The starting design is a 75-residue minibinder that lays its first helix across the strands of a TfoX/Sxy family protein from Pseudomonadota, with its second helix against a neighbouring loop.

Target sequence: MSVSAEFLDWISERLAPMGAIRTRRMFGGAGIYCEADFFAIVIDDTLYLKVDELDRPRYEAQGLAPFTYQAGCGRTTTLGYYPAPEAALDDDEALLDLARAARDVARRAAGGKRKPRRK

Starting sequence: GGGEEEEEEEEELLRSEAELAIMAIVKMIKKAKSKEEIRRRLEENRDDYEYVAREFLGMSFEEFVEMVLRLYEAQ

In the first helix, Leu20 and Met23 rest on a hydrophobic patch that includes the target's Ile41 and Ile43, with polar contacts around them. Both helices meet the target's loop residue Phe27. All structures and outcomes here come from computer prediction, and none from measurement. Each mutant is compared with the baseline, the best design up to that point.

Problem. The binder's Ser16, in the first helix, touches the target's Phe38 and hydrogen-bonds to its Lys50. What happens on changing serine 16 to arginine?

Solution. The mutant ranks worse. Arginine lies against the target's Tyr33 and Phe38, but the hydrogen bond is gone, and the binder's Glu12 loses its salt bridge to Lys50. A long, positive side chain probably sits poorly beside that lysine.

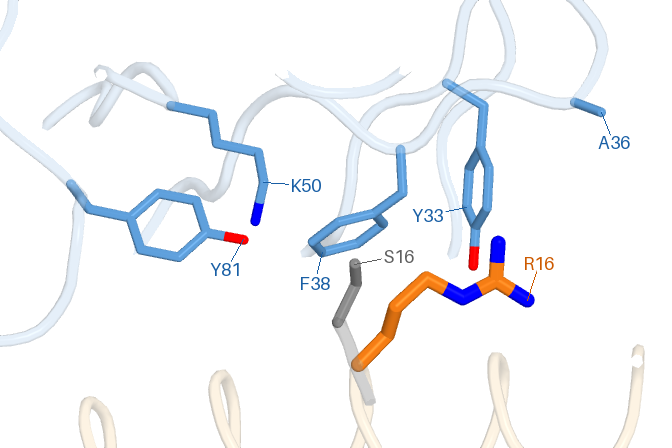
Serine 16 to arginine near the target's Tyr33, Phe38 and Lys50, with the old side chain gray, the new one orange and target residues blue. In every panel, a dashed line is a polar contact in that particular model; a bond that most other predictions lack is treated as absent in the text.

Problem. One position along, Glu17 forms a salt bridge with the target's Arg24, touches its Met26 and hydrogen-bonds to its Tyr33. What does glutamate 17 to aspartate do?

Solution. The ranking is about the same, and the baseline stays. The shorter acid keeps Arg24 and Met26 but misses Tyr33, suggesting that this hydrogen bond is dispensable. The binder's Glu12 also loses its target contacts, at no evident net cost.

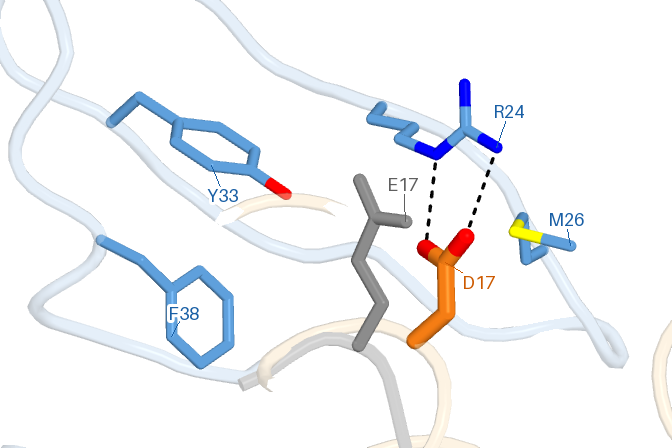
Glutamate 17 to aspartate, with the target's Arg24, Met26 and Tyr33.

Problem. Farther down the first helix, Lys27 lies against the target's Ile43, Tyr48 and Phe67, hydrogen-bonding to the tyrosine. How does lysine 27 to phenylalanine fare?

Solution. The score hardly moves, so lysine remains. The ring keeps all those neighbours and adds the target's Asp44, but makes no hydrogen bond. That bond appears to be optional.

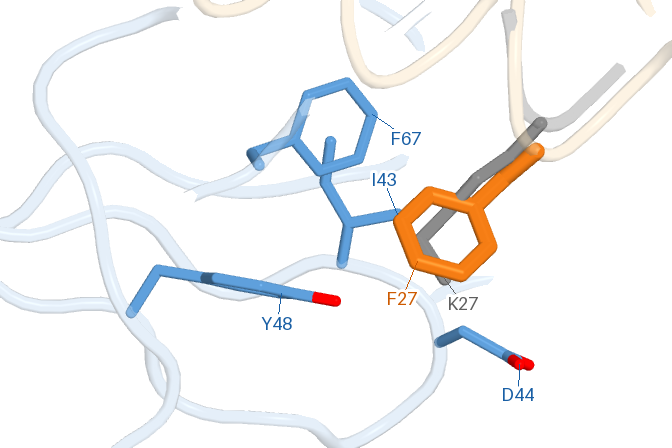
Lysine 27 to phenylalanine, with the target's Ile43, Asp44, Tyr48 and Phe67.

Problem. The binder's Ile22, within the first helix, touches the target's Tyr69. What follows from isoleucine 22 to proline?

Solution. The modelled interaction gets weaker. Proline still touches Tyr69, although the binder's Lys27 loses the target's Phe67. Lacking a backbone amide hydrogen, proline probably strains the helix that carries most of the interface.

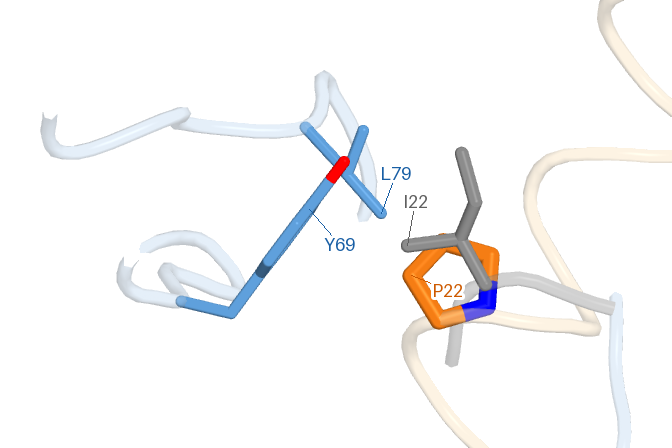
Isoleucine 22 to proline, with the target's Tyr69 and Leu79.

Problem. In the second helix, Arg41 rests against the target's Met1. What is the effect of arginine 41 to methionine?

Solution. The two designs rank about equally, and the baseline is kept. The new side chain only grazes Met1, so this contact with the target's flexible end seems to count for little.

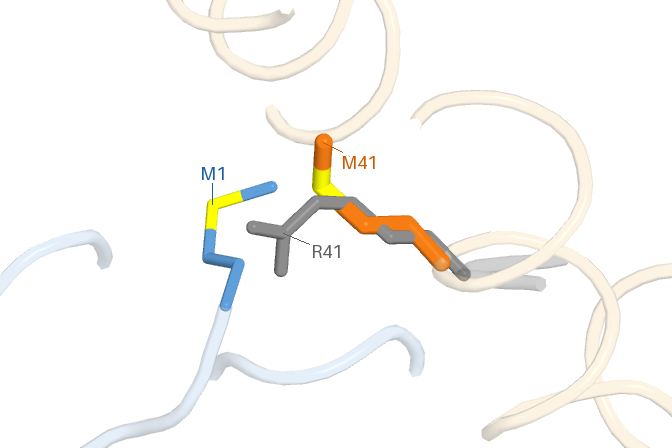
Arginine 41 to methionine, with the target's Met1.

Problem. Also in the second helix, Asp48 touches the target's Met26 and Phe27 and hydrogen-bonds to the Phe27 backbone. Where does aspartate 48 to phenylalanine rank?

Solution. It ranks far worse. The ring meets the target's Phe27, but the Met26 contact and backbone bond disappear, as does the bond from the binder's Ser16 to the target's Lys50. Aromatic contact apparently cannot replace a polar anchor on this loop.

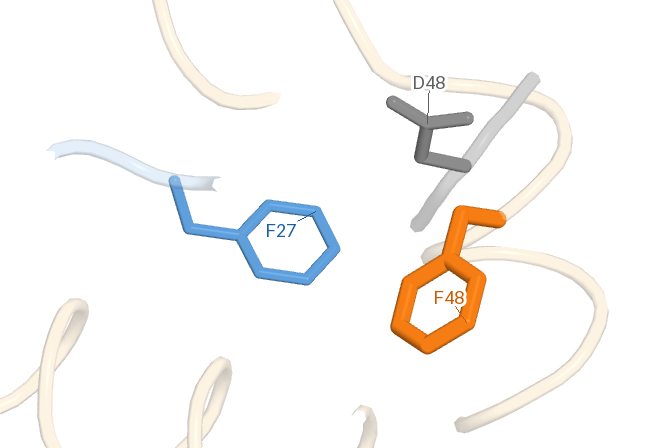
Aspartate 48 to phenylalanine beside the target's Phe27, with the old binder laid onto the new pose.

Problem. With Asp48 still bonded to the target's loop backbone, what about aspartate 48 to tryptophan?

Solution. This mutant is far inferior by the score. Tryptophan touches both Met26 and Phe27 of the target, yet the backbone bond is missing, and the binder's Ser16 again lets go of the target's Lys50. Retaining Met26 is not enough, which points to the lost bond, the added bulk or both.

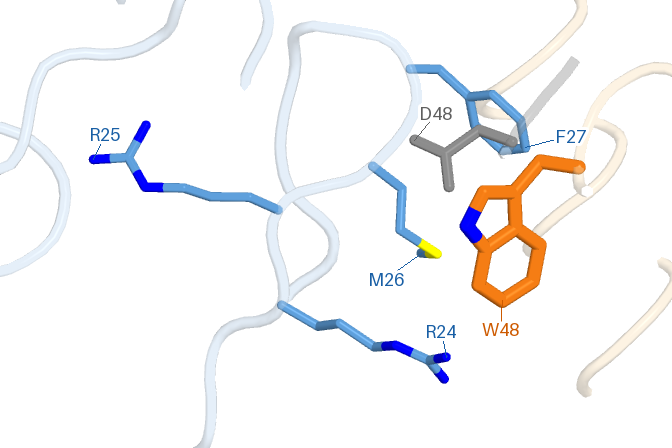
Aspartate 48 to tryptophan, with the target's Arg24, Arg25, Met26 and Phe27.

Problem. The binder's Ala24, in the first helix, only brushes the target's Met1, Phe27 and Ile43. What comes of alanine 24 to glutamine?

Solution. The ranking is essentially unchanged, and alanine stays. Glutamine contacts the target's Phe27 and Ile43 and hydrogen-bonds to the backbone of its Phe27 and Gly28. The cost of taking a polar amide out of water may cancel these gains.

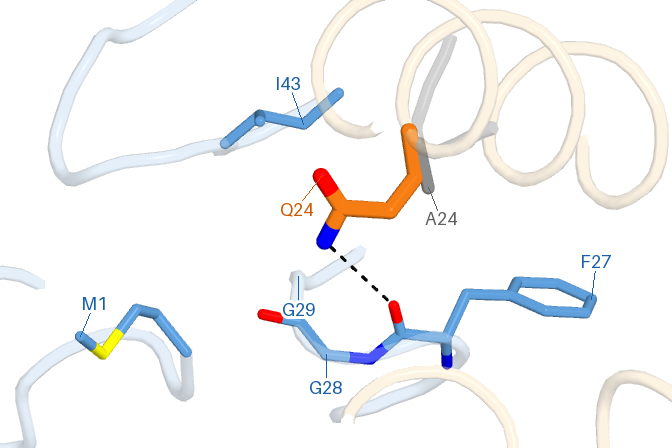
Alanine 24 to glutamine, with the target's Phe27, Gly28 and Ile43.

Problem. Earlier in the same helix, Leu13 leans on the target's Tyr33. How does leucine 13 to valine compare?

Solution. The mutant ranks better and becomes the baseline. Valine makes only glancing contact with the target's Tyr33 and Ala36, while the binder's Glu17 gains contact with the target's Phe38. A smaller side chain may let the helix settle, though the contacts do not clearly explain the gain.

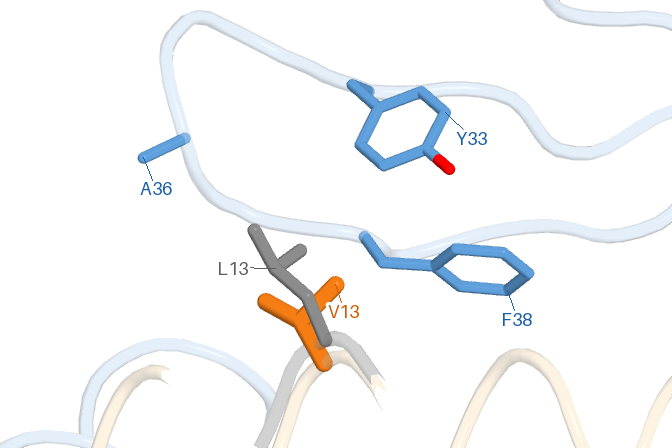
Leucine 13 to valine, with the target's Tyr33, Ala36 and Phe38.

Problem. In this baseline, the first helix's Glu19 touches the target's Leu79 and Tyr81. What does glutamate 19 to methionine bring?

Solution. It is inferior by the score. Methionine keeps both neighbours and adds the target's Phe38 and Ile41, but the binder's Glu12 loses the target's Lys50, Ala109 and Ala110. Since aspartate at 17 tolerated those same losses, removing a negative charge near Lys50 may be the more important change.

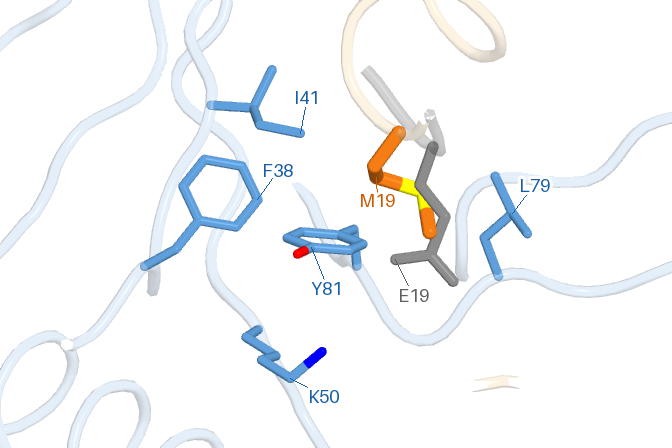
Glutamate 19 to methionine, with the target's Phe38, Ile41, Lys50, Leu79 and Tyr81.

Problem. The binder's Ser16 still touches the target's Phe38 and bonds to its Lys50. What is the result of serine 16 to glutamine?

Solution. The modelled interaction weakens. Glutamine keeps Phe38 but not the bond, and the binder's Glu17 loses its hydrogen bond to the target's Tyr33. Because this neutral residue fails as arginine did, length and the lost Lys50 bond explain the pair better than charge alone.

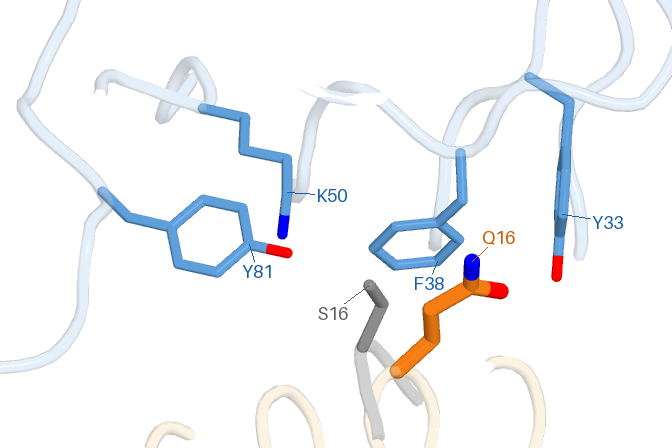
Serine 16 to glutamine, with the target's Tyr33, Phe38 and Lys50.

Problem. The binder's Glu17 now touches the target's Met26 and Phe38, besides its polar links to Arg24 and Tyr33. What happens with glutamate 17 to asparagine?

Solution. The design ranks worse. Of those target partners, only Met26 remains. Aspartate is similar in size but kept the Arg24 salt bridge and held its rank on the earlier baseline, so the negative charge is probably what matters.

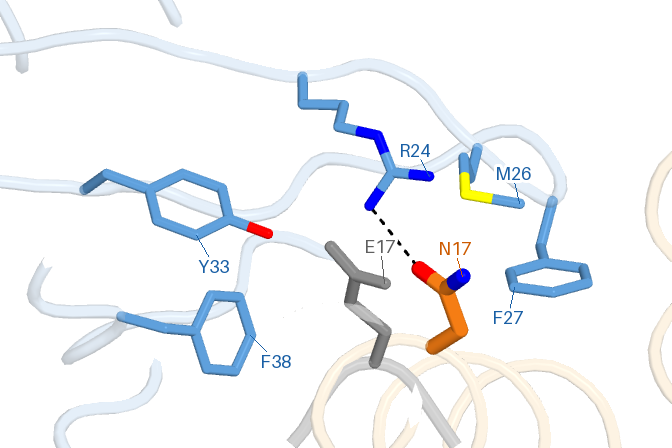
Glutamate 17 to asparagine, with the target's Arg24, Met26, Tyr33 and Phe38.

Problem. The second helix's Tyr49 lies against the target's Phe27. How does tyrosine 49 to methionine score?

Solution. It comes out about level, and tyrosine is retained. Methionine also meets the target's Phe27, suggesting that this contact needs a nonpolar surface but not necessarily a ring.

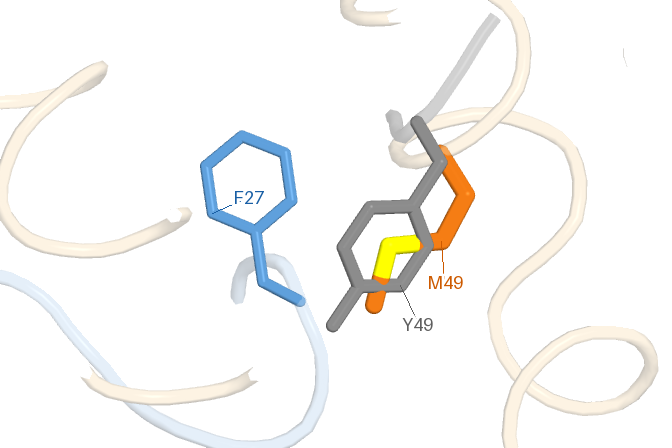
Tyrosine 49 to methionine, with the target's Phe27.

Problem. The binder's Asp48 continues to touch the target's Phe27 and bond to its backbone. What does aspartate 48 to leucine do?

Solution. The modelled interaction gets much weaker. Leucine touches the target's Phe27 without the bond, and the binder's Asn45 loses its own bond to the target's Gly28 backbone. Leucine is much closer to aspartate in size than the aromatics are, so the loss of the charged, hydrogen-bonding group is the likelier common cause.

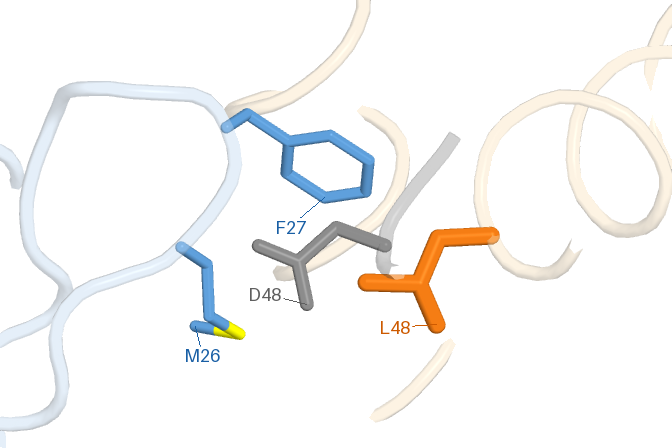
Aspartate 48 to leucine, with the target's Met26 and Phe27.

Problem. From the first helix, Met23 reaches among the target's Ile41, Ile43, Tyr48, Phe67, Leu79 and Tyr81. What follows from methionine 23 to lysine?

Solution. The mutant ranks far worse. The prediction cannot place it on the target with confidence, so its contacts are unknown. Burying a charge in this hydrophobic pocket is probably too costly.

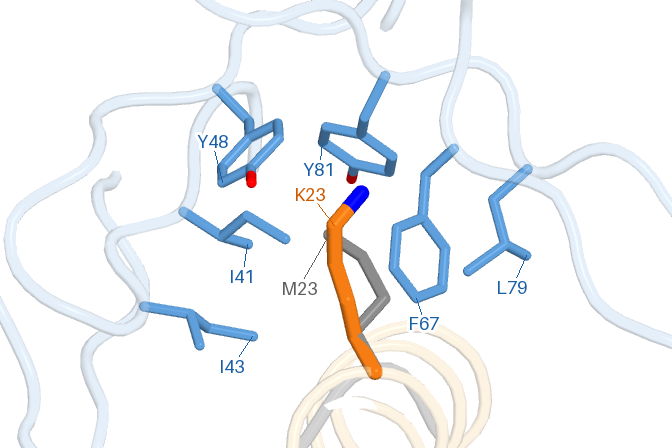
Methionine 23 to lysine, with the target's Ile41, Ile43, Tyr48, Phe67, Leu79 and Tyr81.

Problem. The binder's Ala24 sits just at the edge of contact with the target's Phe27 and Ile43. Where does alanine 24 to valine rank?

Solution. It is superior by the score and joins Val13 in the baseline. Valine makes firm contact with both target residues. It probably fills the gap between them without the cost of burying a polar group, which glutamine would have to pay.

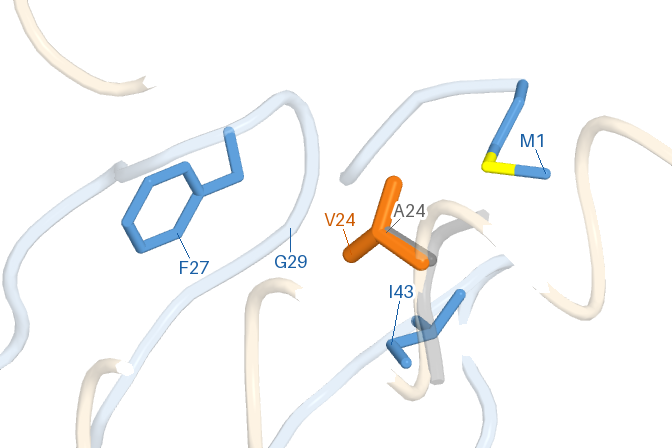
Alanine 24 to valine, with the target's Phe27 and Ile43.

Problem. The binder's Lys27 still meets the target's Ile43, Tyr48 and Phe67 and bonds to the tyrosine. What is the effect of lysine 27 to threonine?

Solution. The ranking barely changes, and lysine stays. Threonine keeps only Ile43. With both a large ring and a small polar residue tolerated, this position seems to contribute little.

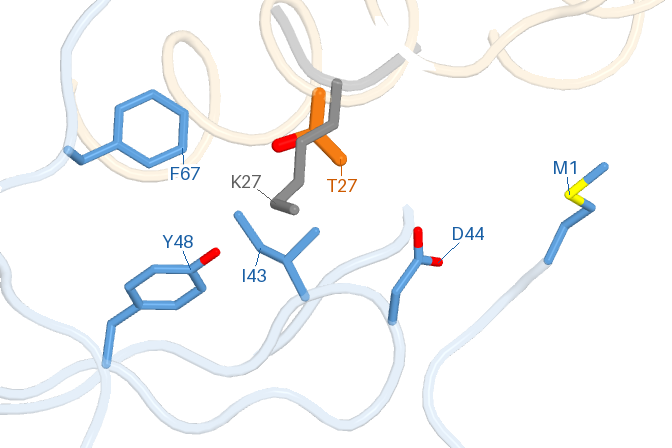
Lysine 27 to threonine, with the target's Ile43, Tyr48 and Phe67.

The best design overall carries two substitutions, leucine 13 to valine and alanine 24 to valine. It ranks better than the start, and its interface is predicted with confidence.

Final sequence: GGGEEEEEEEEEVLRSEAELAIMVIVKMIKKAKSKEEIRRRLEENRDDYEYVAREFLGMSFEEFVEMVLRLYEAQ

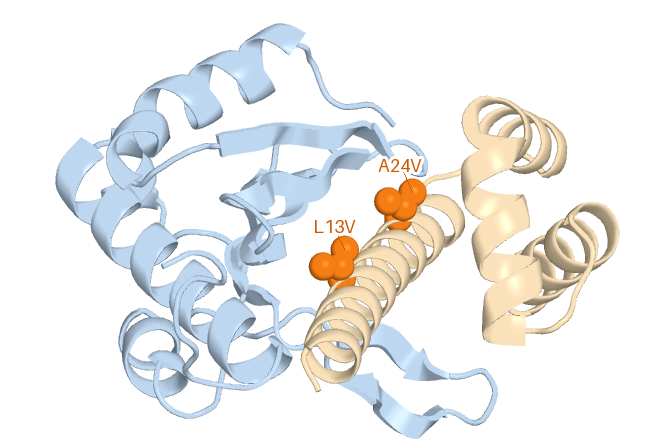
The final complex, with the target pale blue, the binder pale orange and the substituted side chains as orange spheres.

For this target, the predictions favor an unbroken first helix with a hydrophobic centre. The binder's Met23 fills the pocket around the target's Ile41, Ile43 and Phe67, and a compact nonpolar residue at 24 bridges the target's Phe27 and Ile43. The binder's Leu20 shares this surface, though it is untested. At 13, valine is preferred to leucine.

Around that centre, the predictions favor specific polar partners: a small hydrogen-bonding serine at 16 for the target's Lys50, an acid at 17 for its Arg24, glutamate over methionine at 19, and aspartate at 48 for its Phe27 backbone. Binder positions 27, 41 and 49 tolerate the alternatives tried. The changes to avoid are a positive charge at 23, proline at 22, long side chains at 16, and hydrophobic replacements for the acids at 19 and 48, even when they add contacts.